# Nanobody side chains at the surface of a DUF3572 protein

The surface covered by this nanobody was a patch of helices and connecting loops, with hydrophobic side chains and exposed backbone bordered by acidic residues. It belonged to a DUF3572 domain-containing protein from a Hyphomicrobiales bacterium. All structures and binding changes described here were computed, and none was measured.

Target sequence: MKVVNRLKVPRTKSGLNFQEAETVGAAGFSFLASEPEYFSRFASITGIDLSDVAETAGTREFLGGVLEYLMNDESLLLSFCQNNNFQPASVRSAQLILSGNNSEH

Starting nanobody: QVQLVESGGGLVQAGGSLRLSCGASGTTSSILVTGWYRQASGKQRELVASILSSGFTNYADSVKGRFTISRDNAKNTVYLQMNSLKPEDTAVYYCKANTLRDGDVNAYWGQGTQVTVSS

The two are predicted to dock like this:
């Protein structure tokens, strides 16, 4: 008799691939850029100049920095996650992938 | 609760090189960004370069291609390699660290180190 297939807790493949992590990072930047107050504070703290962002906004280190900034402000992080339907754990995973904090290949 | 100690400033001829060091101590785990600023006599302090804990670097236009910011996490030290120095680079150089924890930002400054570039 075949037992009704009870799914094991789904094993996530690392949770995110690199392209998915970049999508989360880009959403993080868009979220900061959506409100002048958010972006102004981010720029003031990091020293990043908006005029240079077009050349750098696609880099993994930039997007990883955006997510790290969000993760150090719980209220802002939760607002970001609600706006974009992300879970905070997924944001952490994306940040780690983009920052290269994973073990070597 | 972060202390920053700069070193490596001095007098150098135009075209020369210097490497500035910024050693951090204290509760350094909350540092989000470390940057080098400079202030020439009679001018406002300006950002020269910054490095995020993620590794992202940012440079003022006036130093791009000549200066390189880097970090050694094991030593809690941020470096500014300054090549092809010009008299216009003469200034007091300051290290700054911003910490961010639970939305609270704090800034910590070093005492500054003089860089003088003679023509």
């Amino acid at each position: 008799m075949k037992v009704v297939n009870r799914l094991k807790v789904p094993r996530t493949k690392s949770g995110l691939n690199f392209q998915e992590a970049e999508t989360v990072g880009a959403a993080g930047f868009s979220f900061l850029a959506s409100e002048p107050e958010y972006f102004s504070r981010f720029a003031s703290i990091t020293g990043i100049d908006l005029s240079d962002v077009a050349e750098t906004a696609g880099t993994r280190e930039f997007l990883g920095g955006v997510l790290e900034y969000l993760m150090n402000d719980e209220s802002l992080l939760l607002s970001f996650c609600q706006n974009n339907n992300f879970q905070p754990a997924s944001v952490r995973s994306a940040q780690l992938i983009l920052s290269g904090n994973n073990s070597e290949h | 609760q972060v202390q920053l100690v700069e070193s490596g400033g001095g007098l150098v001829q135009a075209g020369g090189s210097l490497r500035l060091s910024c050693g951090a101590s204290g509760t350094t785990s909350s540092i989000l960004v470390t940057g080098w600023y400079r202030q020439a006599s009679g001018k406002q302090r300006e950002l020269v370069a910054s490095i995020l804990s993620s590794g992202f670097t940012n440079y003022a236009d006036s130093v791009k291609g000549r200066f390189t910011i880097s970090r050694d996490n094991a030593k809690n030290t941020v470096y500014l390699q300054m090549n092809s120095l010009k008299p216009e680079d003469t200034a007091v150089y300051y290290c700054k660290a911003n910490t961010l924890r639970d939305g609270d930002v704090n800034a910590y400054w070093g005492q500054g180190t003089q860089v003088t570039v003679s023509s």

Residues are numbered sequentially along each chain, without an antibody numbering scheme. Initially, the binder's CDR2 lay against target residues including Thr46, Ile48 and Phe62, while CDR1 and CDR3 met the area around Ile45 and Tyr69. Each step was made on the best design so far.

## Step 1: Phe56→Asn

The binder's Phe56, in CDR2, rested against the target's Ile48, Thr56, Glu61 and Phe62. With asparagine there, the design was predicted to bind far more weakly and could not be placed reliably on the target. A small polar amide probably could not replace the ring's broad nonpolar surface.

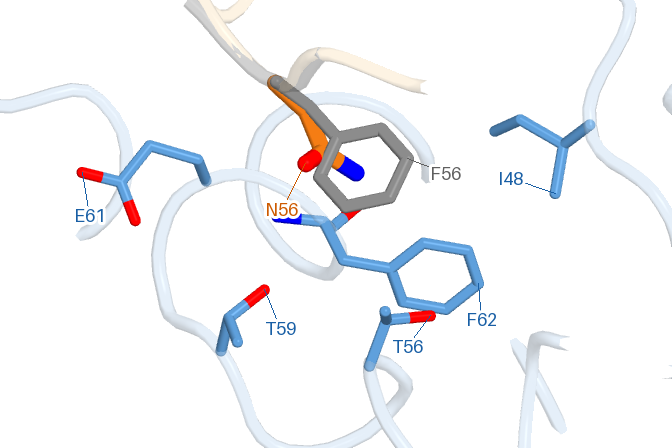
Phe56→Asn overlaid on the earlier pose, with the old side chain gray, the new one orange, and target residues including Ile48 and Phe62 blue. Only one of the repeated predictions is pictured each time, with dashes for its possible hydrogen bonds; the discussion ignores those that don't recur across predictions.

## Step 2: Val33→Trp

Val33 in CDR1 touched the target's Ile45 and Thr46. Tryptophan was expected to reduce affinity sharply, so valine stayed. No dependable binding geometry emerged, perhaps because the indole needed much more room than this position offered.

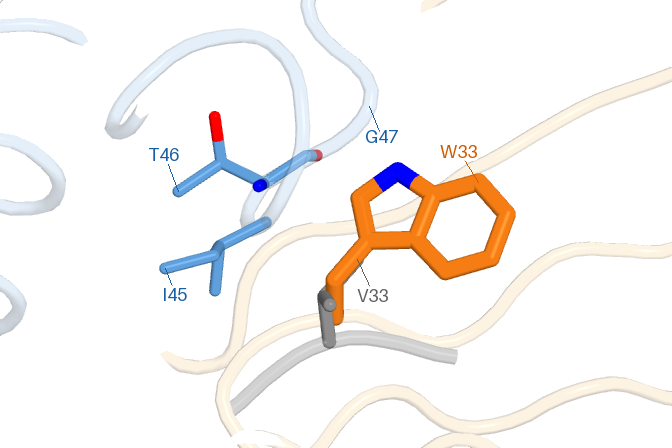
Val33→Trp beside target Ile45, Thr46 and Gly47.

## Step 3: Phe56→Ile

This change put a branched hydrophobic residue in place of the CDR2 ring that covered target Ile48 and Phe62. Predicted binding was much weaker, and the complex was uncertain. Hydrophobicity alone was apparently not enough, which suggested that the ring's reach or flat shape mattered.

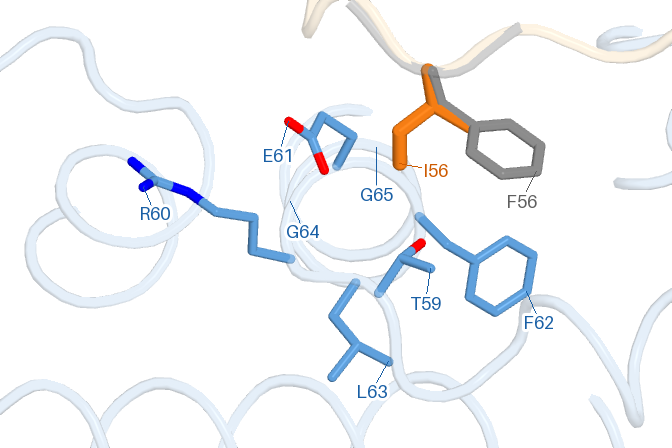
Phe56→Ile overlaid on the earlier pose, near target Glu61, Phe62 and Gly65.

## Step 4: Ser30→Gly

Ser30 in CDR1 had no persistent contact with the target. The glycine variant was predicted to bind more tightly and became the best design so far. Gly30 made no lasting contact either, so the contacts did not explain the gain. Glycine allows backbone angles that other residues disfavor, which may have helped the loop settle.

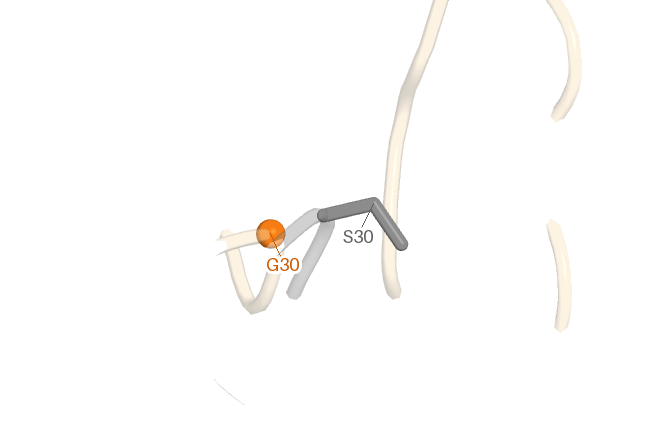
Ser30→Gly, with no target residue near enough to be drawn.

## Step 5: Arg101→Leu + Val105→Trp

Both positions lay in CDR3, where Arg101 grazed the target's Asn72 and Val105 leaned on its Ile45. Together, the changes were expected to reduce affinity greatly, and neither was kept. The binder's placement became unreliable. Crowding by tryptophan was a plausible cause, but its effect could not be separated from the loss of arginine.

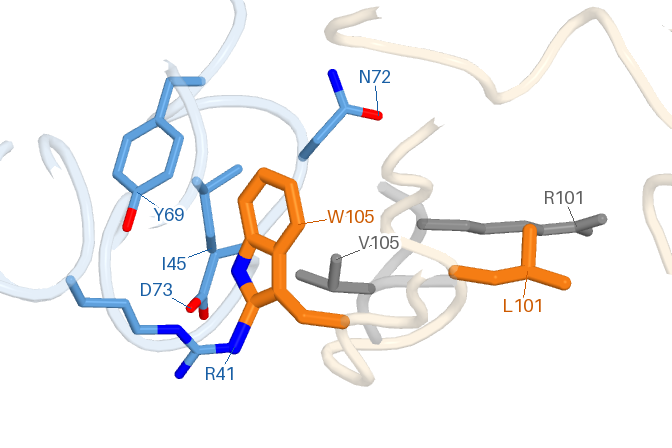
Arg101→Leu + Val105→Trp near target Arg41, Ile45 and Asn72.

## Step 6: Leu100→Phe

Leu100 in CDR3 sat against target Tyr69 and Asn72. The phenylalanine version was predicted to bind more weakly.

The ring kept those partners and added target Ile45 and Asp73, while the backbone of binder Gly103 gained a hydrogen bond to Asp73. However, binder Val33 and Asn98 lost their contacts with Ile45, and Gly103 lost its backbone bond to Asn72. Accommodating this particular ring seemed to cost its neighbors more than the added packing returned.

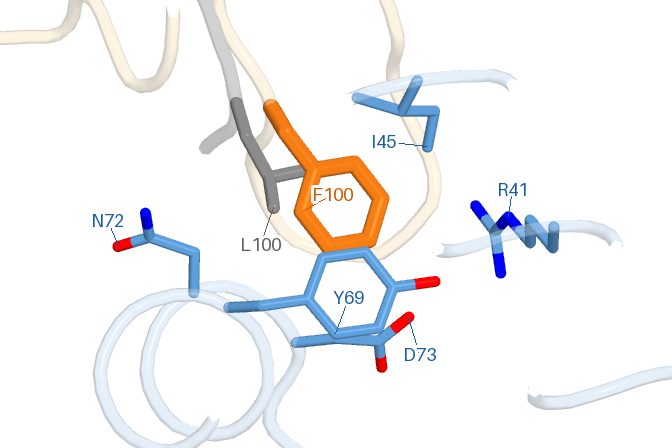
Leu100→Phe among target Ile45, Tyr69, Asn72 and Asp73.

## Step 7: Phe56→Asn

Asparagine again replaced the CDR2 ring lying on target Ile48 and Phe62, this time with Gly30 present in the binder. Once more, far weaker binding was predicted, with no trustworthy arrangement of the two proteins. The CDR1 glycine evidently did not make the ring dispensable.

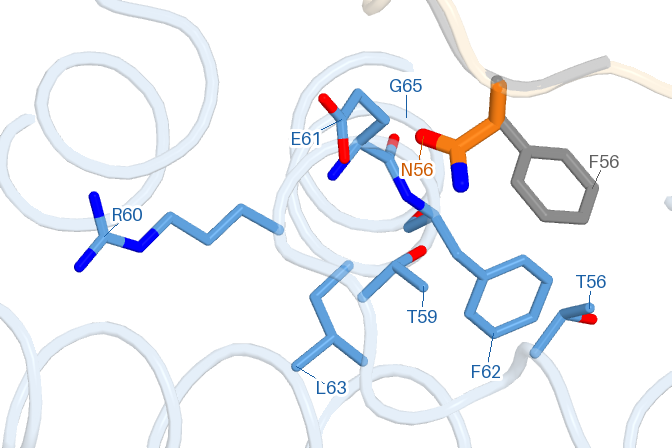
Phe56→Asn overlaid on the earlier pose, beside target Thr56, Glu61 and Phe62.

## Step 8: Asn98→Asp

Asn98 in CDR3 formed a hydrogen bond with the backbone of target Ile45. Aspartate was expected to reduce affinity and was not kept. It only brushed Ile45, and binder Val33 also lost contact with that residue. Asparagine can donate a hydrogen bond to a backbone carbonyl whereas charged aspartate cannot, which probably accounted for the loss.

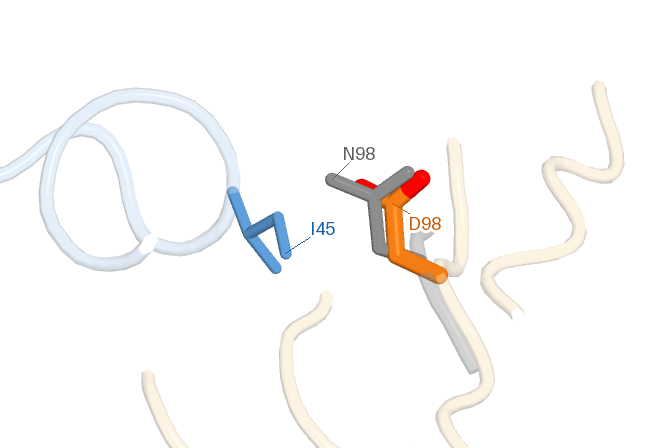
Asn98→Asp next to target Ile45.

## Step 9: Ser53→Leu

In CDR2, Ser53 was hydrogen-bonded to the target's Glu68. Leucine brought a large fall in predicted affinity and left no convincing model of the complex. The likely problem was a bulky nonpolar group facing a carboxylate that had lost its hydroxyl partner.

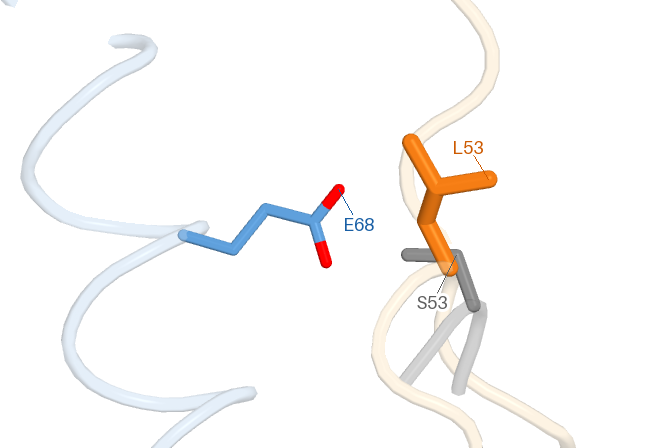
Ser53→Leu beside target Glu68.

## Step 10: Tyr59→Gln

Tyr59 in CDR2 made only glancing contact with target Asp52. Predicted binding was essentially unchanged with glutamine, and tyrosine stayed. Gln59 found no regular partner on the target, suggesting that this position contributed little.

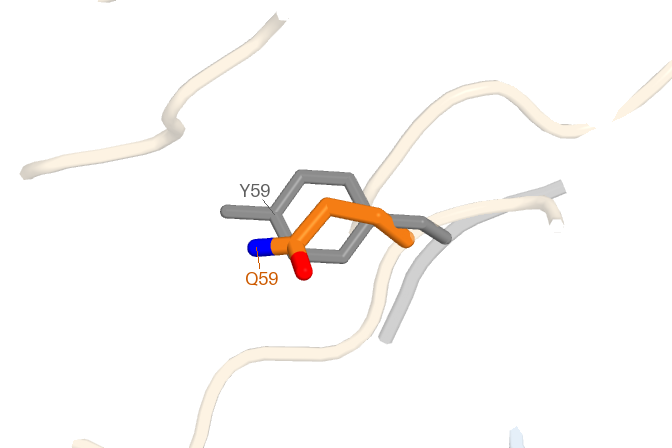
Tyr59→Gln, with no target residue close enough to appear.

## Step 11: Ser54→Thr + Asn98→Asp

Ser54 in CDR2 hydrogen-bonded to the target backbone at Glu61 and Gly65, as Asn98 in CDR3 did at Ile45. The pair was expected to leave affinity about the same and was not carried forward.

Thr54 kept the bond to Glu61, lost the one to Gly65, and nestled against target Glu61, Gly64 and Gly65. Asp98 again hardly reached Ile45. Since Asn98→Asp alone had been unfavorable, threonine's added packing may have offset it, although Ser54→Thr was never tried by itself.

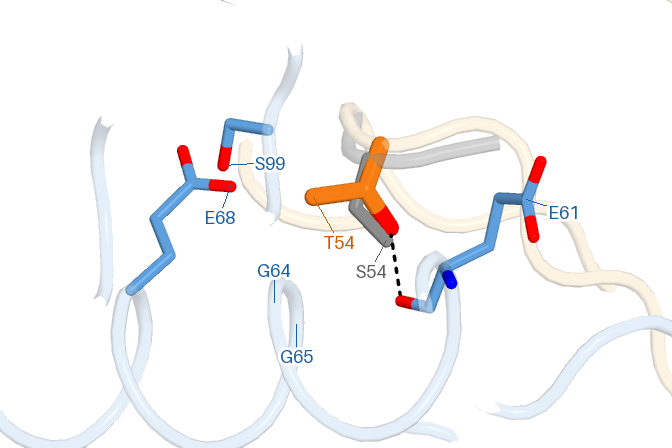
Ser54→Thr near target Glu61, Gly64 and Gly65.

## Step 12: Ser53→Glu

Here an acid replaced the CDR2 hydroxyl that bonded to target Glu68. The variant was predicted to bind much more weakly, and its position on the target was unresolved. Charge repulsion may have contributed, but leucine had also fared badly, so the simpler inference was that this spot needed a small hydrogen-bond donor.

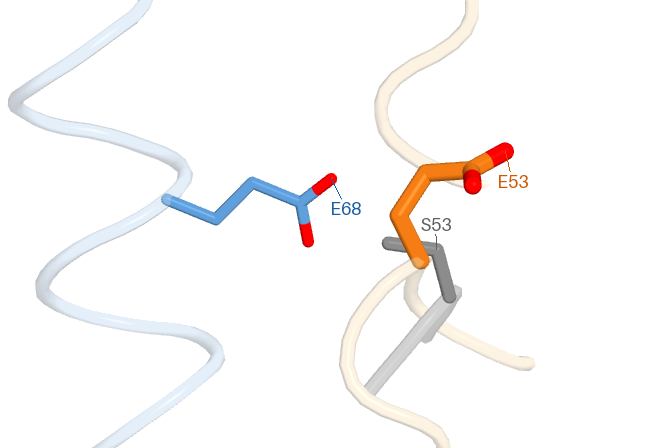
Ser53→Glu next to target Glu68.

## Step 13: Leu32→Thr

Leu32 in CDR1 lay against the target's Glu68 and Tyr69. A steep reduction in affinity was expected with threonine. No reliable complex was available to inspect, but the shorter, more polar side chain probably could not cover the tyrosine as leucine had.

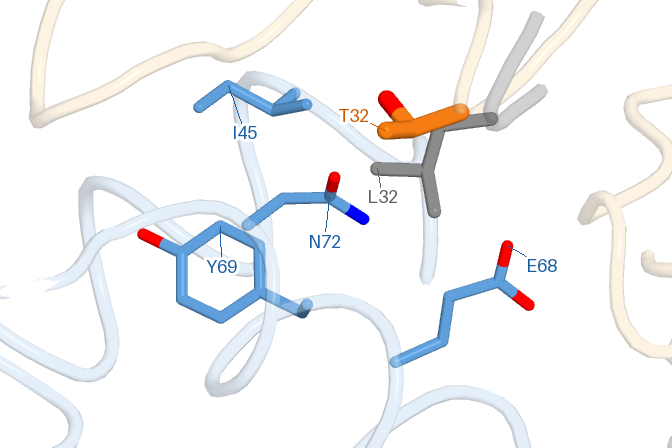
Leu32→Thr with target Ile45, Glu68, Tyr69 and Asn72.

## Step 14: Leu52→Trp

In the best design so far, Leu52 of CDR2 touched target Thr46 and Ile48. Tryptophan was expected to enhance affinity, and it was carried forward alongside Gly30.

Trp52 retained those contacts, extended to target Phe42, Phe62 and Gly65, and hydrogen-bonded to the backbone of Thr46. The indole apparently filled a hydrophobic hollow that leucine had only partly occupied, outweighing the loss of contact between binder Val33 and target Ile45.

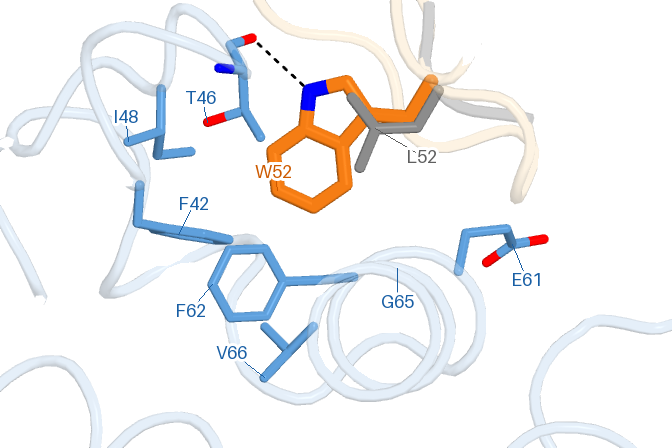
Leu52→Trp among target Phe42, Thr46, Ile48, Phe62 and Gly65.

## Step 15: Asp102→Glu

Asp102 in CDR3 met target Asn72 through a hydrogen bond between their backbones. Glutamate made no appreciable difference to predicted binding, so aspartate remained. The bond persisted, as seemed reasonable for an interaction that did not involve the side chain.

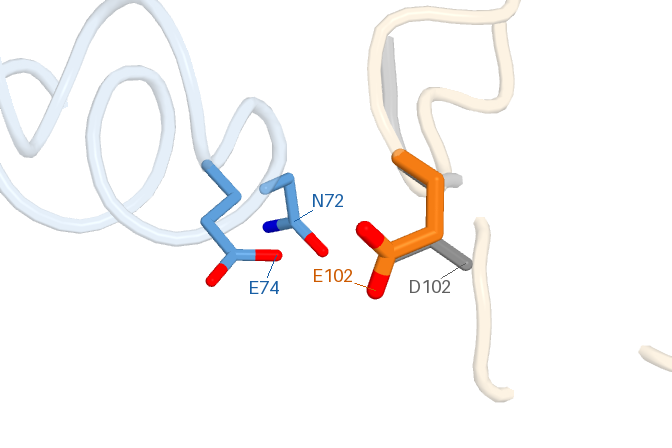
Asp102→Glu near target Asn72 and Glu74.

## Step 16: Trp52→Phe

The binder's Trp52 spanned target Phe42, Thr46, Ile48, Phe62 and Gly65. With the smaller ring, the design was predicted to bind far more weakly.

Phe52 touched only Thr46. Elsewhere, binder Asn98 gained packing against target Ile45, while binder Gly103 lost its backbone bond to target Asn72. Like leucine, phenylalanine did not reach the target's Phe42 and Phe62, so the indole's size and shape probably mattered more than aromatic character alone.

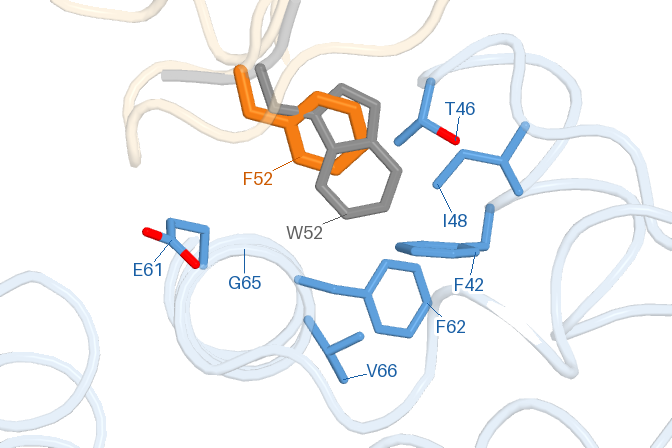
Trp52→Phe with target Phe42, Thr46, Ile48 and Phe62.

## Step 17: Phe56→Gly

This change removed the CDR2 side chain that covered target Ile48, Thr56, Glu61 and Phe62. Expected affinity dropped heavily, and the binder had no well-defined placement. As with asparagine and isoleucine, the missing ring was the likely cause, even with binder Trp52 now sharing that patch.

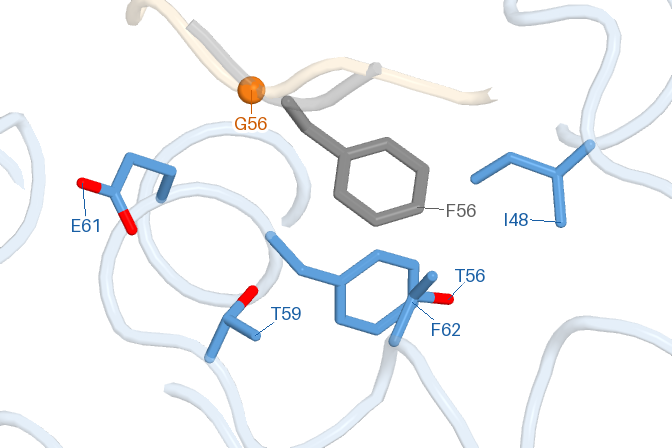
Phe56→Gly beside target Ile48, Thr56, Glu61 and Phe62.

## Step 18: Asn58→Arg + Leu100→Trp

Asn58 in CDR2 hydrogen-bonded to the backbone of target Gly47, and Leu100 in CDR3 contacted target Tyr69 and Asn72. The double variant was predicted to bind more tightly and became the best design so far.

Arg58 kept the Gly47 bond and added a salt bridge to target Asp52. Trp100 spread across target Arg41, Ile45, Tyr69, Asn72 and Asp73. It hydrogen-bonded to the Tyr69 backbone, which phenylalanine's ring could not do, and its own backbone bonded to Asn72.

Other contacts shifted too. Binder Trp52 lost its hydrogen bond to target Thr46, and binder Gly103 traded bonds with target Arg41 and Asn72 for one with Asp73. That acid also came close to the like-charged binder Asp102. The new interactions presumably outweighed these costs, but neither change could be credited alone.

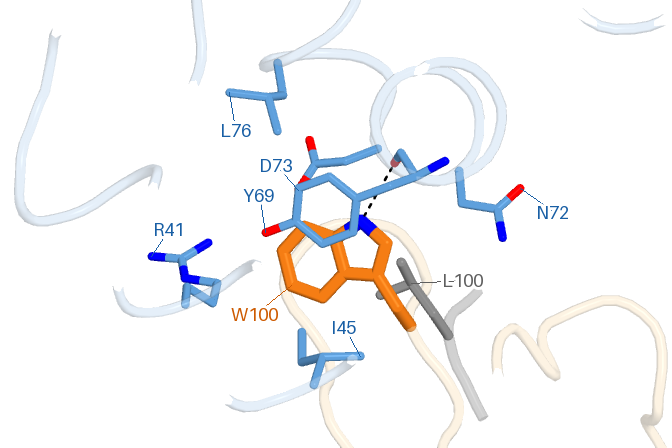
Leu100→Trp among target Arg41, Ile45, Tyr69, Asn72 and Asp73.

## Step 19: Trp100→Arg

Arginine replaced the CDR3 indole that lay across target Arg41, Ile45, Tyr69, Asn72 and Asp73. This was expected to reduce affinity greatly, so tryptophan stayed.

Arg100 still touched Ile45, Tyr69 and Asp73, kept the bond to the Tyr69 backbone, and formed a salt bridge with Asp73. However, it lost contact with Asn72 and placed a positive charge near Arg41. Repulsion and poorer packing probably cost more than the salt bridge supplied.

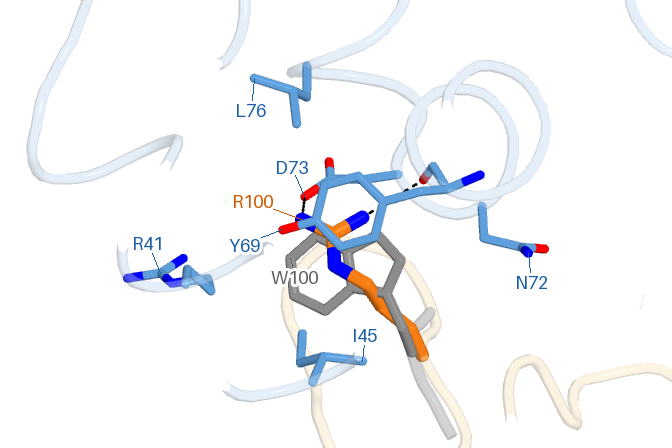
Trp100→Arg with target Arg41, Ile45, Tyr69 and Asp73.

## Ser30→Gly + Leu52→Trp + Asn58→Arg + Leu100→Trp

The best design overall came from step 18 and carried these four changes. It was predicted to bind far more tightly than the starting nanobody, with a confidently modelled interface. In that model, framework residues Arg71 and Asn73 of the binder also touched the target's C-terminal tail.

Final nanobody: QVQLVESGGGLVQAGGSLRLSCGASGTTSGILVTGWYRQASGKQRELVASIWSSGFTRYADSVKGRFTISRDNAKNTVYLQMNSLKPEDTAVYYCKANTWRDGDVNAYWGQGTQVTVSS

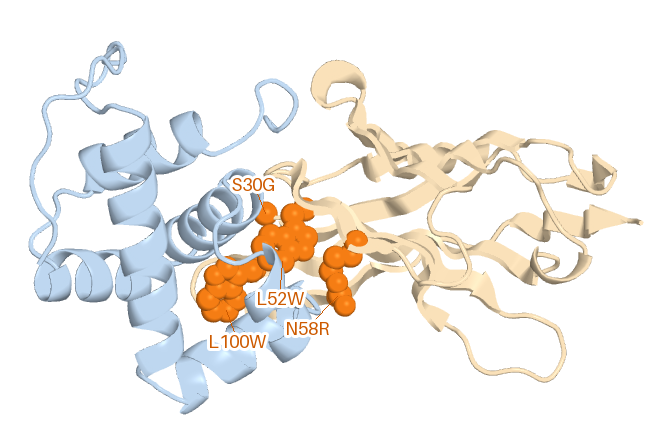
The whole final complex, with the target pale blue, the binder pale orange, and side chains that differ from the start shown as orange spheres.

## What this target wanted from a binder

The predictions favored aromatic packing from CDR2, with tryptophan at binder position 52 and phenylalanine at 56 covering the target's Ile48 and Phe62. Around target Tyr69, they favored binder Leu32 and Trp100. The latter arrived together with Arg58, which paired with target Asp52. Small hydrogen-bond donors were preferred as well: binder Ser53 for target Glu68, and binder Asn98 for the Ile45 backbone. Glycine at binder position 30 helped without steady contact, while the changes tried at 59 and 102 mattered little.

The predictions argued against smaller side chains at binder positions 32, 52 and 56, tryptophan at 33, leucine or glutamate at 53, and aspartate alone at 98. At position 100, they disfavored both phenylalanine and arginine despite the new contacts each made, so added packing or a salt bridge had to be weighed against what was lost nearby.